Substitutions in a minibinder against a rhamnogalacturonan lyase domain-containing protein

The target is a rhamnogalacturonan lyase domain-containing protein from Acidobacteriota.

Target sequence: MRRTAIIAVWSVFLAGSARHAVAQGGYQVISVANGATISGTVKWSGPLPHLTILPISKDPQICDPESAKTRDLERLIVGPQGGVANTVVFLKNVSSGKAFDLPEQRRFLDQKHCRYEPHILLVAKDALLQMKSSDATLHTVHMDGAATYNLPFPFPDQVVSRQMNSAGVVNLKCNGGHVWMNAEMFVAPHPYYAVTDESGKFELTNVPPGQYEIVAWHEGWSVAREESMFDVLTEKRVQRPQFSDPKTLEKKVTVNPNETAVVNFVLEK

Starting binder sequence: KAKEKQAQKMDKEVLKIAKKYPNINKKAFQEKITAFNDALQAAAEAGELEPDDDKPVKELLESVKELIKKQ

Predicted complex (target, then binder):
Amino acid sequence: MRRTAIIAVWSVFLAGSARHAVAQGGYQVISVANGATISGTVKWSGPLPHLTILPISKDPQICDPESAKTRDLERLIVGPQGGVANTVVFLKNVSSGKAFDLPEQRRFLDQKHCRYEPHILLVAKDALLQMKSSDATLHTVHMDGAATYNLPFPFPDQVVSRQMNSAGVVNLKCNGGHVWMNAEMFVAPHPYYAVTDESGKFELTNVPPGQYEIVAWHEGWSVAREESMFDVLTEKRVQRPQFSDPKTLEKKVTVNPNETAVVNFVLEK
Amino acid sequence: KAKEKQAQKMDKEVLKIAKKYPNINKKAFQEKITAFNDALQAAAEAGELEPDDDKPVKELLESVKELIKKQ
Repeated sequence: MRRTAIIAVWSVFLAGSARHAVAQGGYQVISVANGATISGTVKWSGPLPHLTILPISKDPQICDPESAKTRDLERLIVGPQGGVANTVVFLKNVSSGKAFDLPEQRRFLDQKHCRYEPHILLVAKDALLQMKSSDATLHTVHMDGAATYNLPFPFPDQVVSRQMNSAGVVNLKCNGGHVWMNAEMFVAPHPYYAVTDESGKFELTNVPPGQYEIVAWHEGWSVAREESMFDVLTEKRVQRPQFSDPKTLEKKVTVNPNETAVVNFVLEK
Repeated sequence: KAKEKQAQKMDKEVLKIAKKYPNINKKAFQEKITAFNDALQAAAEAGELEPDDDKPVKELLESVKELIKKQ
């Protein structure tokens, strides 16, 4: 199915009006002269919290090829130098700037050894999320938040693509009984989003000079409660973690033409 | 919620078909599942989905009947 002709028809058909605000949802791509870079780190301060680890309670031949018997939930990853991975750093309320250049791999979800890869997804608003399973067992991707879906993948290597039309956060869970499987996705309304690496490092490039609010967002790492769900496939009740609220930190930053501005965040218990 | 209930019904039938017919045309089967999921989403947004209605899952089964017959 080709959609290029639909986009072209829309553009030509609506040329006599202020359609860009309606069709584009408010973000306008412009040429960024003398763009700045914002970089920095997210670091952990204080003692590490106790993190829940779950047993691999289903499909161990597929989910647990190394016989680890338990699964880290990936809800908080702090490196040896204190860097915090998987923190989403972004600018608030950006209405114009560079064209989207988000990493392709963050919009491709795989389900491999009963783990969502990557743990943090980042998809431009109105772009495609691509999804598949690498596992020869039923996985059901359940999405809640800015997108809602329940997509079963009964066979490996079948790619499904879905357009993400609403900006915001999406929680991903497995509804197929693999209760440890979880991920978070951002549907980004503009390109100034980054995910911190294992050293807690981030970078936002080609930022128009000006003043911004910059946010570090991190998923909640505590199990706030367990929800009982009925796994219709096994006809058993299972317990699935419901996580605490995400953490947000905000700072103001002024960036000058061609500048690299440094902004650091400190996350704690 | 009606959407969650219908999703559970869909997952159960999808698993049954996949176990019974491991040589089904996998791409075509996934396409039918995905199209059905889109229809469920649209019905939910229109307020037209009932939690105990078996009509949607019967439509899924009908939509994949030809794939099953080719086994």

All structures and binding effects described here are computed, not measured.

The first mutant changes binder Leu15 to Val in helix 1 and Pro22 to Trp in the following loop. Our model estimates that the pair greatly diminishes binding. In the starting design, Leu15 rests against target Leu138 and Leu233, and Pro22 grazes target Phe155. The mutant cannot be placed reliably on the target, so its contacts offer no explanation, though losing a rigid proline may unsettle the loop.

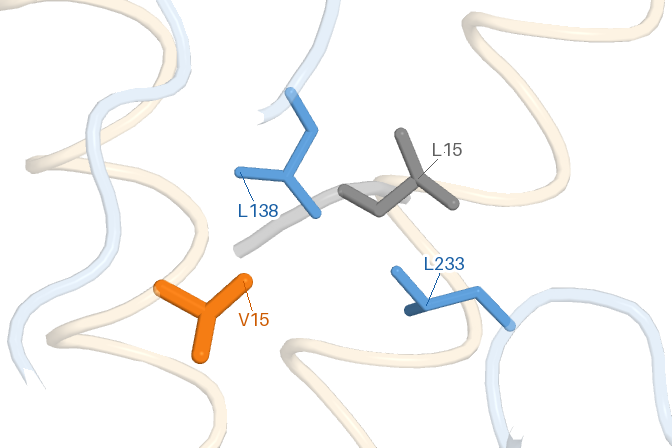
Leu15 to Val, laid onto the earlier design's pose, with the old side chain gray, the new one orange and target Leu138 and Leu233 blue. In every panel, a dashed line is a polar contact in that particular model; some don't hold up in repeat predictions, and the text doesn't count them.

The next mutant of the starting design changes Thr34 to Val and Leu40 to Ile, both in helix 2. Computationally, it binds more favorably than its parent. Thr34 only brushes target Val160 and Arg162, whereas valine settles against Val160. Trading a hydroxyl for a methyl plausibly suits that nonpolar neighbor. Binder position 40 makes no lasting contact either way, but its contribution cannot be separated. Both substitutions are carried forward.

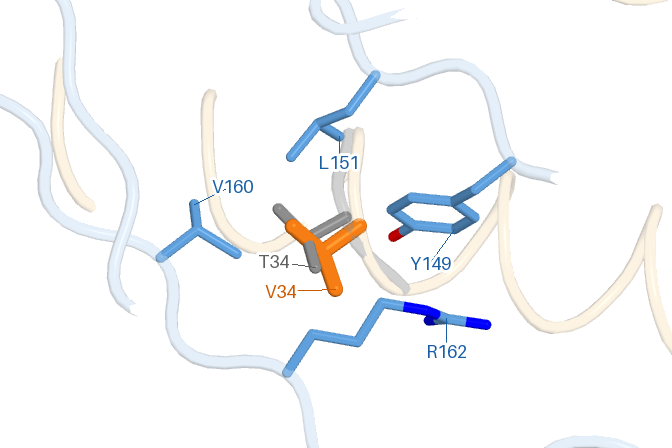
Thr34 to Val, with target Tyr149, Leu151, Val160 and Arg162.

The expected effect of Lys26 to Val with Lys27 to Arg, early in helix 2, is that binding gets neither stronger nor weaker. Val26 keeps the lysine's contacts with target Phe155 and Gln158, suggesting that they need no positive charge. Arg27 exchanges a backbone hydrogen bond to target Gln158 for packing there and a hydrogen bond to the backbone of target Val159. Neither substitution is kept.

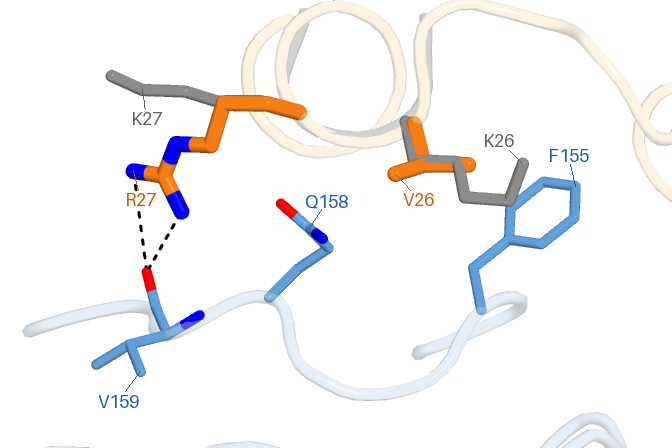
Lys26 to Val and Lys27 to Arg, with target Phe155, Gln158 and Val159.

For Ala18 to Leu in helix 1 with Gln41 to Leu in helix 2, our model estimates weaker binding than the best design so far. Leu18 reaches target Pro154 as well as Phe155, but binder Val14 loses target Pro152 and binder Ile24 loses Phe155, which suggests crowding. Leu41 cannot supply the glutamine's hydrogen bond to the backbone of target Thr148, and binder Lys3 also loses its bond to Thr148. The pair is dropped.

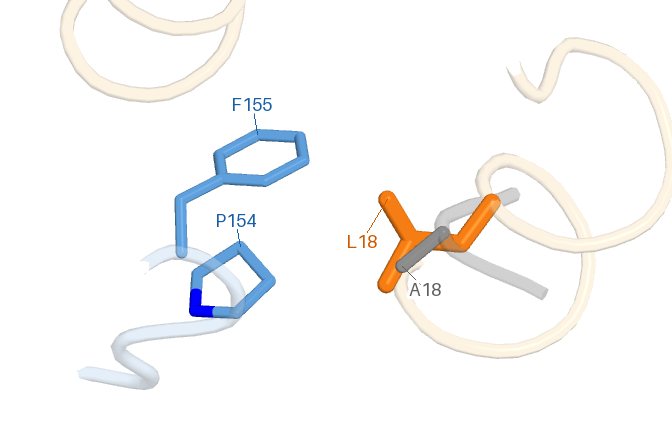
Ala18 to Leu, with target Pro154 and Phe155.

Computationally, the binder carrying Ala7 to His in helix 1 and Ile24 to Phe in the loop binds less favorably than the best design so far. Position 7 still lies against target Asn150 and position 24 against target Phe155, and contacts are even gained elsewhere, including a salt bridge from binder Lys12 to target Glu235. The contacts do not explain the loss, although the larger rings may fit awkwardly. Neither is retained.

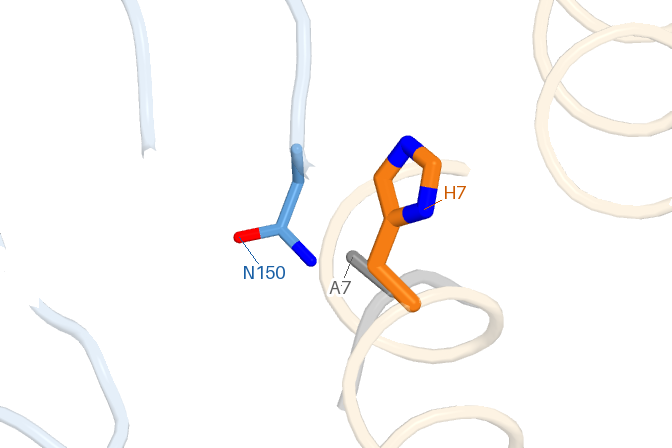
Ala7 to His, with target Asn150.

The likely effect of Leu15 to Asn with Lys27 to Asn is that predicted binding stays about the same. Asn15 remains against target Leu138 and Leu233 but gives up Val232, which binder Gln8 and Lys12 now touch. Asn27 preserves the backbone hydrogen bond to target Gln158. The pair is not kept, but it suggests that position 15 needs no large hydrophobic side chain.

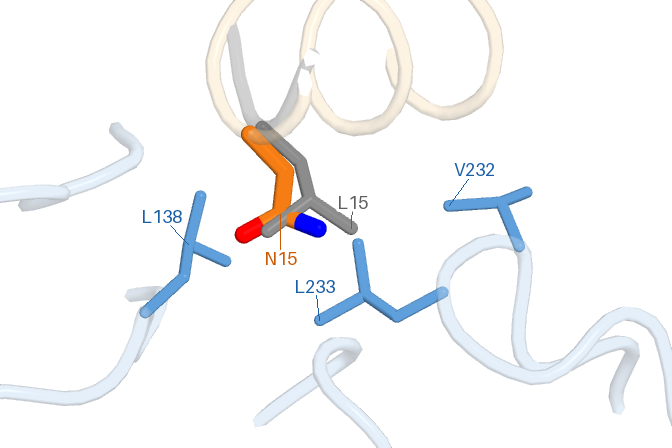
Leu15 to Asn, with target Leu138, Val232 and Leu233.

Our model estimates that Gln41 to Asn, with Glu59 to Met in helix 3, leaves binding essentially unchanged. The shorter amide loses the hydrogen bond to the backbone of target Thr148, while position 59 has no steady partner on the target before or after. That bond therefore looks dispensable, shifting suspicion for the earlier Leu18 and Leu41 result toward Leu18. The best design so far stands.

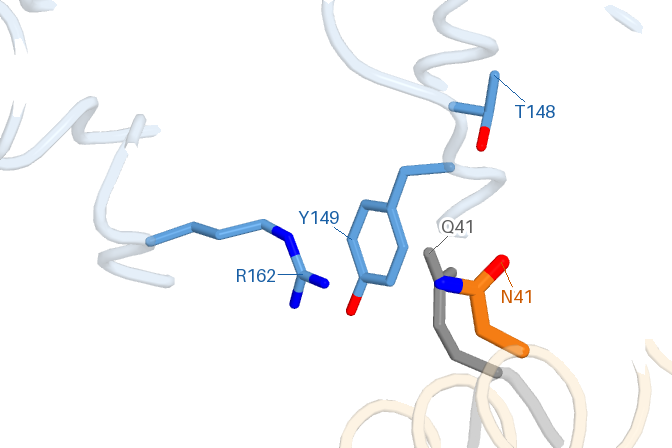
Gln41 to Asn, with target Thr148, Tyr149 and Arg162.

With Asn37 to Lys and Ala42 to Glu, both in helix 2, the binder is computed to bind less favorably than the best design so far. Asn37 touches target Tyr149 and hydrogen-bonds to the backbone of target Asn150. Lysine keeps Tyr149 and reaches target Pro152 but loses the bond, while position 42 forms no lasting contact. A charge in this partly nonpolar setting may be costly, though Glu42 could also contribute. Both are set aside.

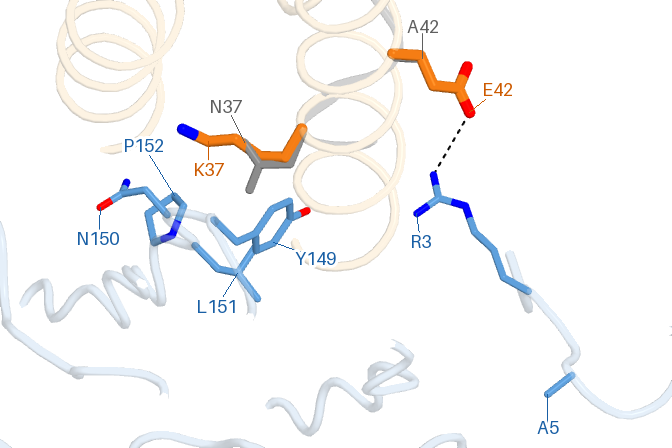
Asn37 to Lys and Ala42 to Glu, with target residues including Tyr149, Asn150, Leu151 and Pro152.

The expected effect of Lys19 to Tyr in helix 1 with Ala43 to Gln in helix 2 is little change in binding. Lys19 only skims target Leu233, and tyrosine finds no stable contact, nor does either residue at position 43. These side chains appear peripheral to the interface, and neither substitution is adopted.

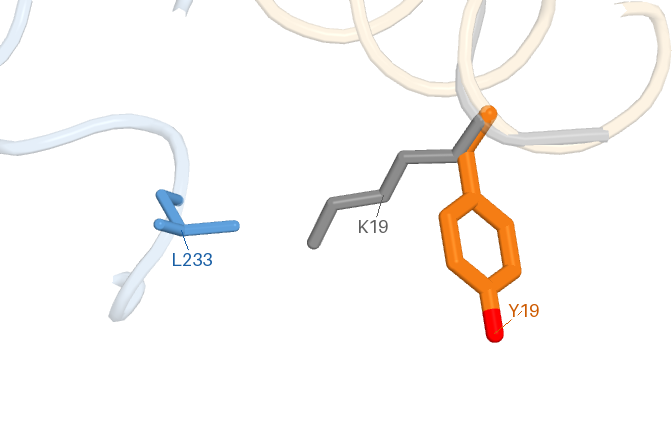
Lys19 to Tyr, with target Leu233.

Our model estimates that Phe29 to Ile with Ala43 to Asp, both in helix 2, sharply diminishes binding. Phe29 spans target Pro154 and Phe155. Isoleucine reaches only Phe155, and binder Ile24 loses its hold on that ring. An aromatic face suits both proline and phenylalanine, so its removal is a plausible cause. Aspartate is a poor helix former, however, and may add a cost that glutamine at position 43 does not. The pair is discarded.

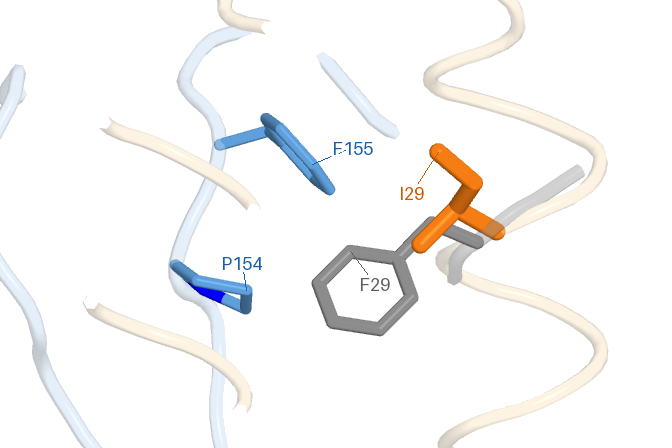
Phe29 to Ile, with target Pro154 and Phe155.

Computationally, the binder carrying Gln30 to Met and Asn37 to Gln in helix 2 binds comparably to the best design so far. Met30 loses the hydrogen bond to the backbone of target Pro152, keeps target Gln158 and Val160, and adds Phe153. Gln37 likewise loses the bond to target Asn150 but lies along Tyr149, Asn150 and Pro152. Broader packing may offset the missing bonds. Neither substitution goes forward.

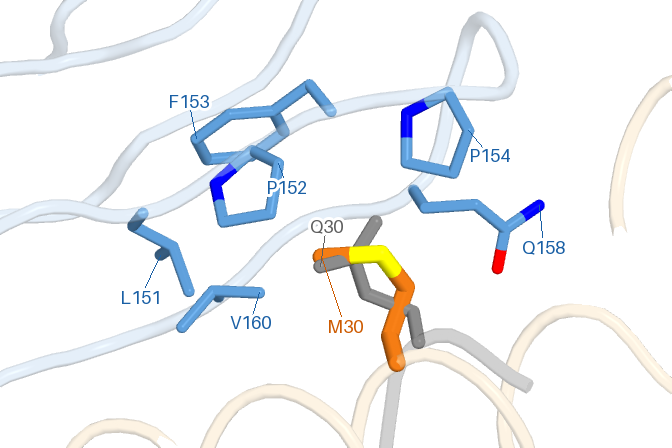
Gln30 to Met, with target residues including Pro152, Phe153, Gln158 and Val160.

The predicted effect of Glu4 to Arg in helix 1 with Pro22 to Arg is that binding gets much weaker. Glu4 originally just brushes target His142 and Asn175, as Pro22 does Phe155, and the mutant has no dependable bound arrangement. Both mutants lacking Pro22 behave this way, suggesting that it shapes the loop, although it is never changed alone. The best design so far is unchanged.

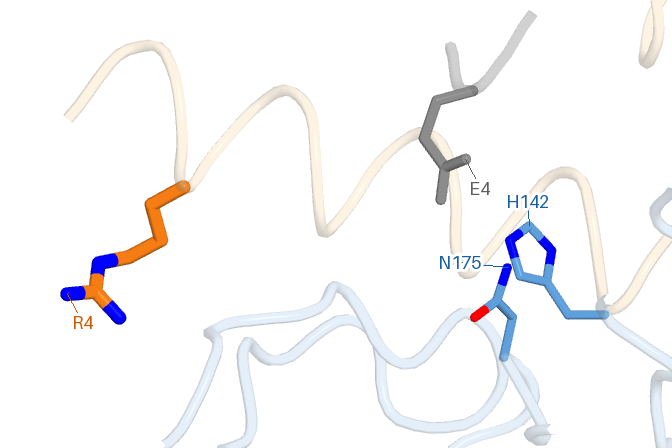
Glu4 to Arg, laid onto the earlier design's pose, with target His142 and Asn175.

Our model estimates that Glu4 to Thr with Lys27 to Arg makes no appreciable difference to binding. Thr4 gives up the glutamate's marginal contacts, and Arg27 keeps the backbone hydrogen bond to target Gln158, which needs no particular side chain. The pair is not kept, but the apparent freedom to replace Glu4 fits a role for Pro22 in the previous result.

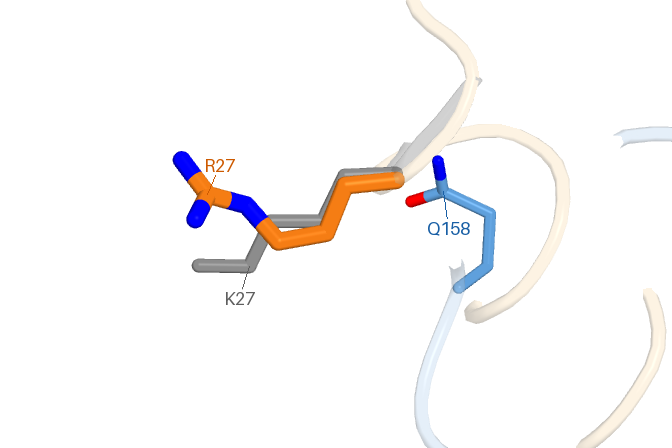
Lys27 to Arg, with target Gln158.

Computationally, the binder carrying Leu15 to Gly and Asn37 to Ala binds more favorably than the best design so far. Gly15 leaves target Val232 and hardly reaches Leu138 and Leu233. Ala37 stays against target Tyr149 without the bond to Asn150. Meanwhile, binder Lys12 meets target Val232, binder Val34 meets target Leu151, and binder Asp38 hydrogen-bonds to Tyr149. Smaller side chains may let the helices seat more comfortably, but these contacts also appear in mutants that do not improve, so they are an incomplete explanation. Both substitutions are carried forward, and neither can be credited alone.

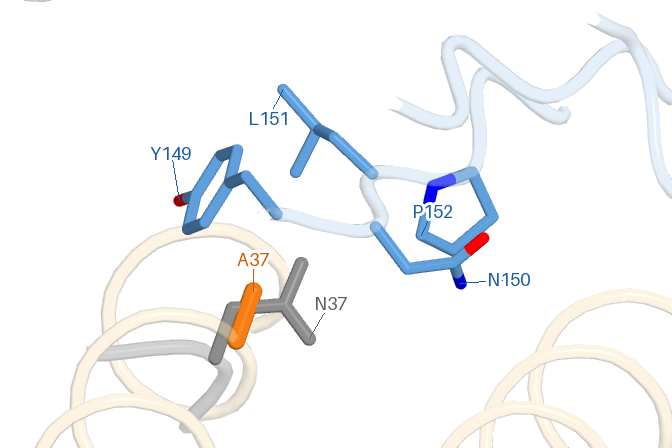
Asn37 to Ala, with target Tyr149, Asn150, Leu151 and Pro152.

On this new background, the expected effect of Asp11 to Gln in helix 1 with Lys26 to Phe is that binding gets weaker. Asp11 hydrogen-bonds to target Asn150, whereas glutamine turns to target Thr140, Val232 and the backbone of Asn175. Binder Val14 loses target Pro152, and binder Gln41 loses its bond to the backbone of target Thr148. Phe26 keeps the lysine's partners, so position 11 is the likelier, though unproven, cause. Neither substitution is kept.

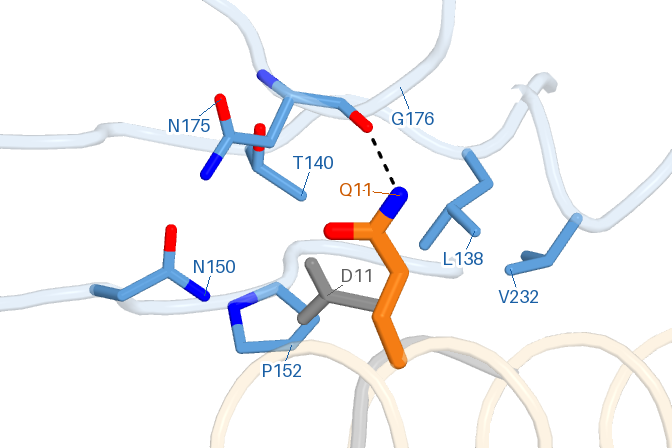
Asp11 to Gln, with target residues including Thr140, Asn150, Asn175 and Val232.

The best design overall carries Leu15 to Gly, Thr34 to Val, Asn37 to Ala and Leu40 to Ile. It is predicted to bind far better than the starting design, and its interface is modelled with confidence.

Final binder sequence: KAKEKQAQKMDKEVGKIAKKYPNINKKAFQEKIVAFADAIQAAAEAGELEPDDDKPVKELLESVKELIKKQ

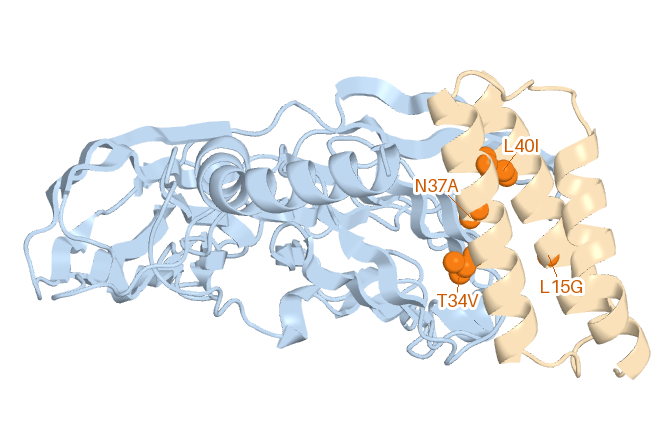
The final complex, with the target pale blue, the binder pale orange and side chains that differ from the start as orange spheres.

The predictions favor a binder that covers target Pro152, Pro154 and Phe155 with closely fitted nonpolar side chains: an aromatic ring at binder position 29, supported by Met10, Val14, Ala18, Ile24 and Ile33. Nearby, they favor valine at binder position 34 against target Leu151 and Val160, and small residues at binder positions 15 and 37, though all of these come from paired substitutions.

Polar contacts surround this core. Binder Asp11 bonds to target Asn150 and looks worth preserving. Binder Asp38 pairs with target Arg162 and Tyr149, and binder Lys3 with target Thr148, though neither is tested by substitution. The hydrogen bonds from binder positions 30, 37 and 41 appear negotiable, and position 27 accepts different polar side chains.

The predictions argue most strongly against replacing binder Pro22 or Phe29. They also disfavor the mutants with added bulk at positions 7, 18 and 24, glutamine at 11 or lysine at 37, with the caution that a partner substitution may share the blame. On this target, extra contacts alone do not mean better predicted binding.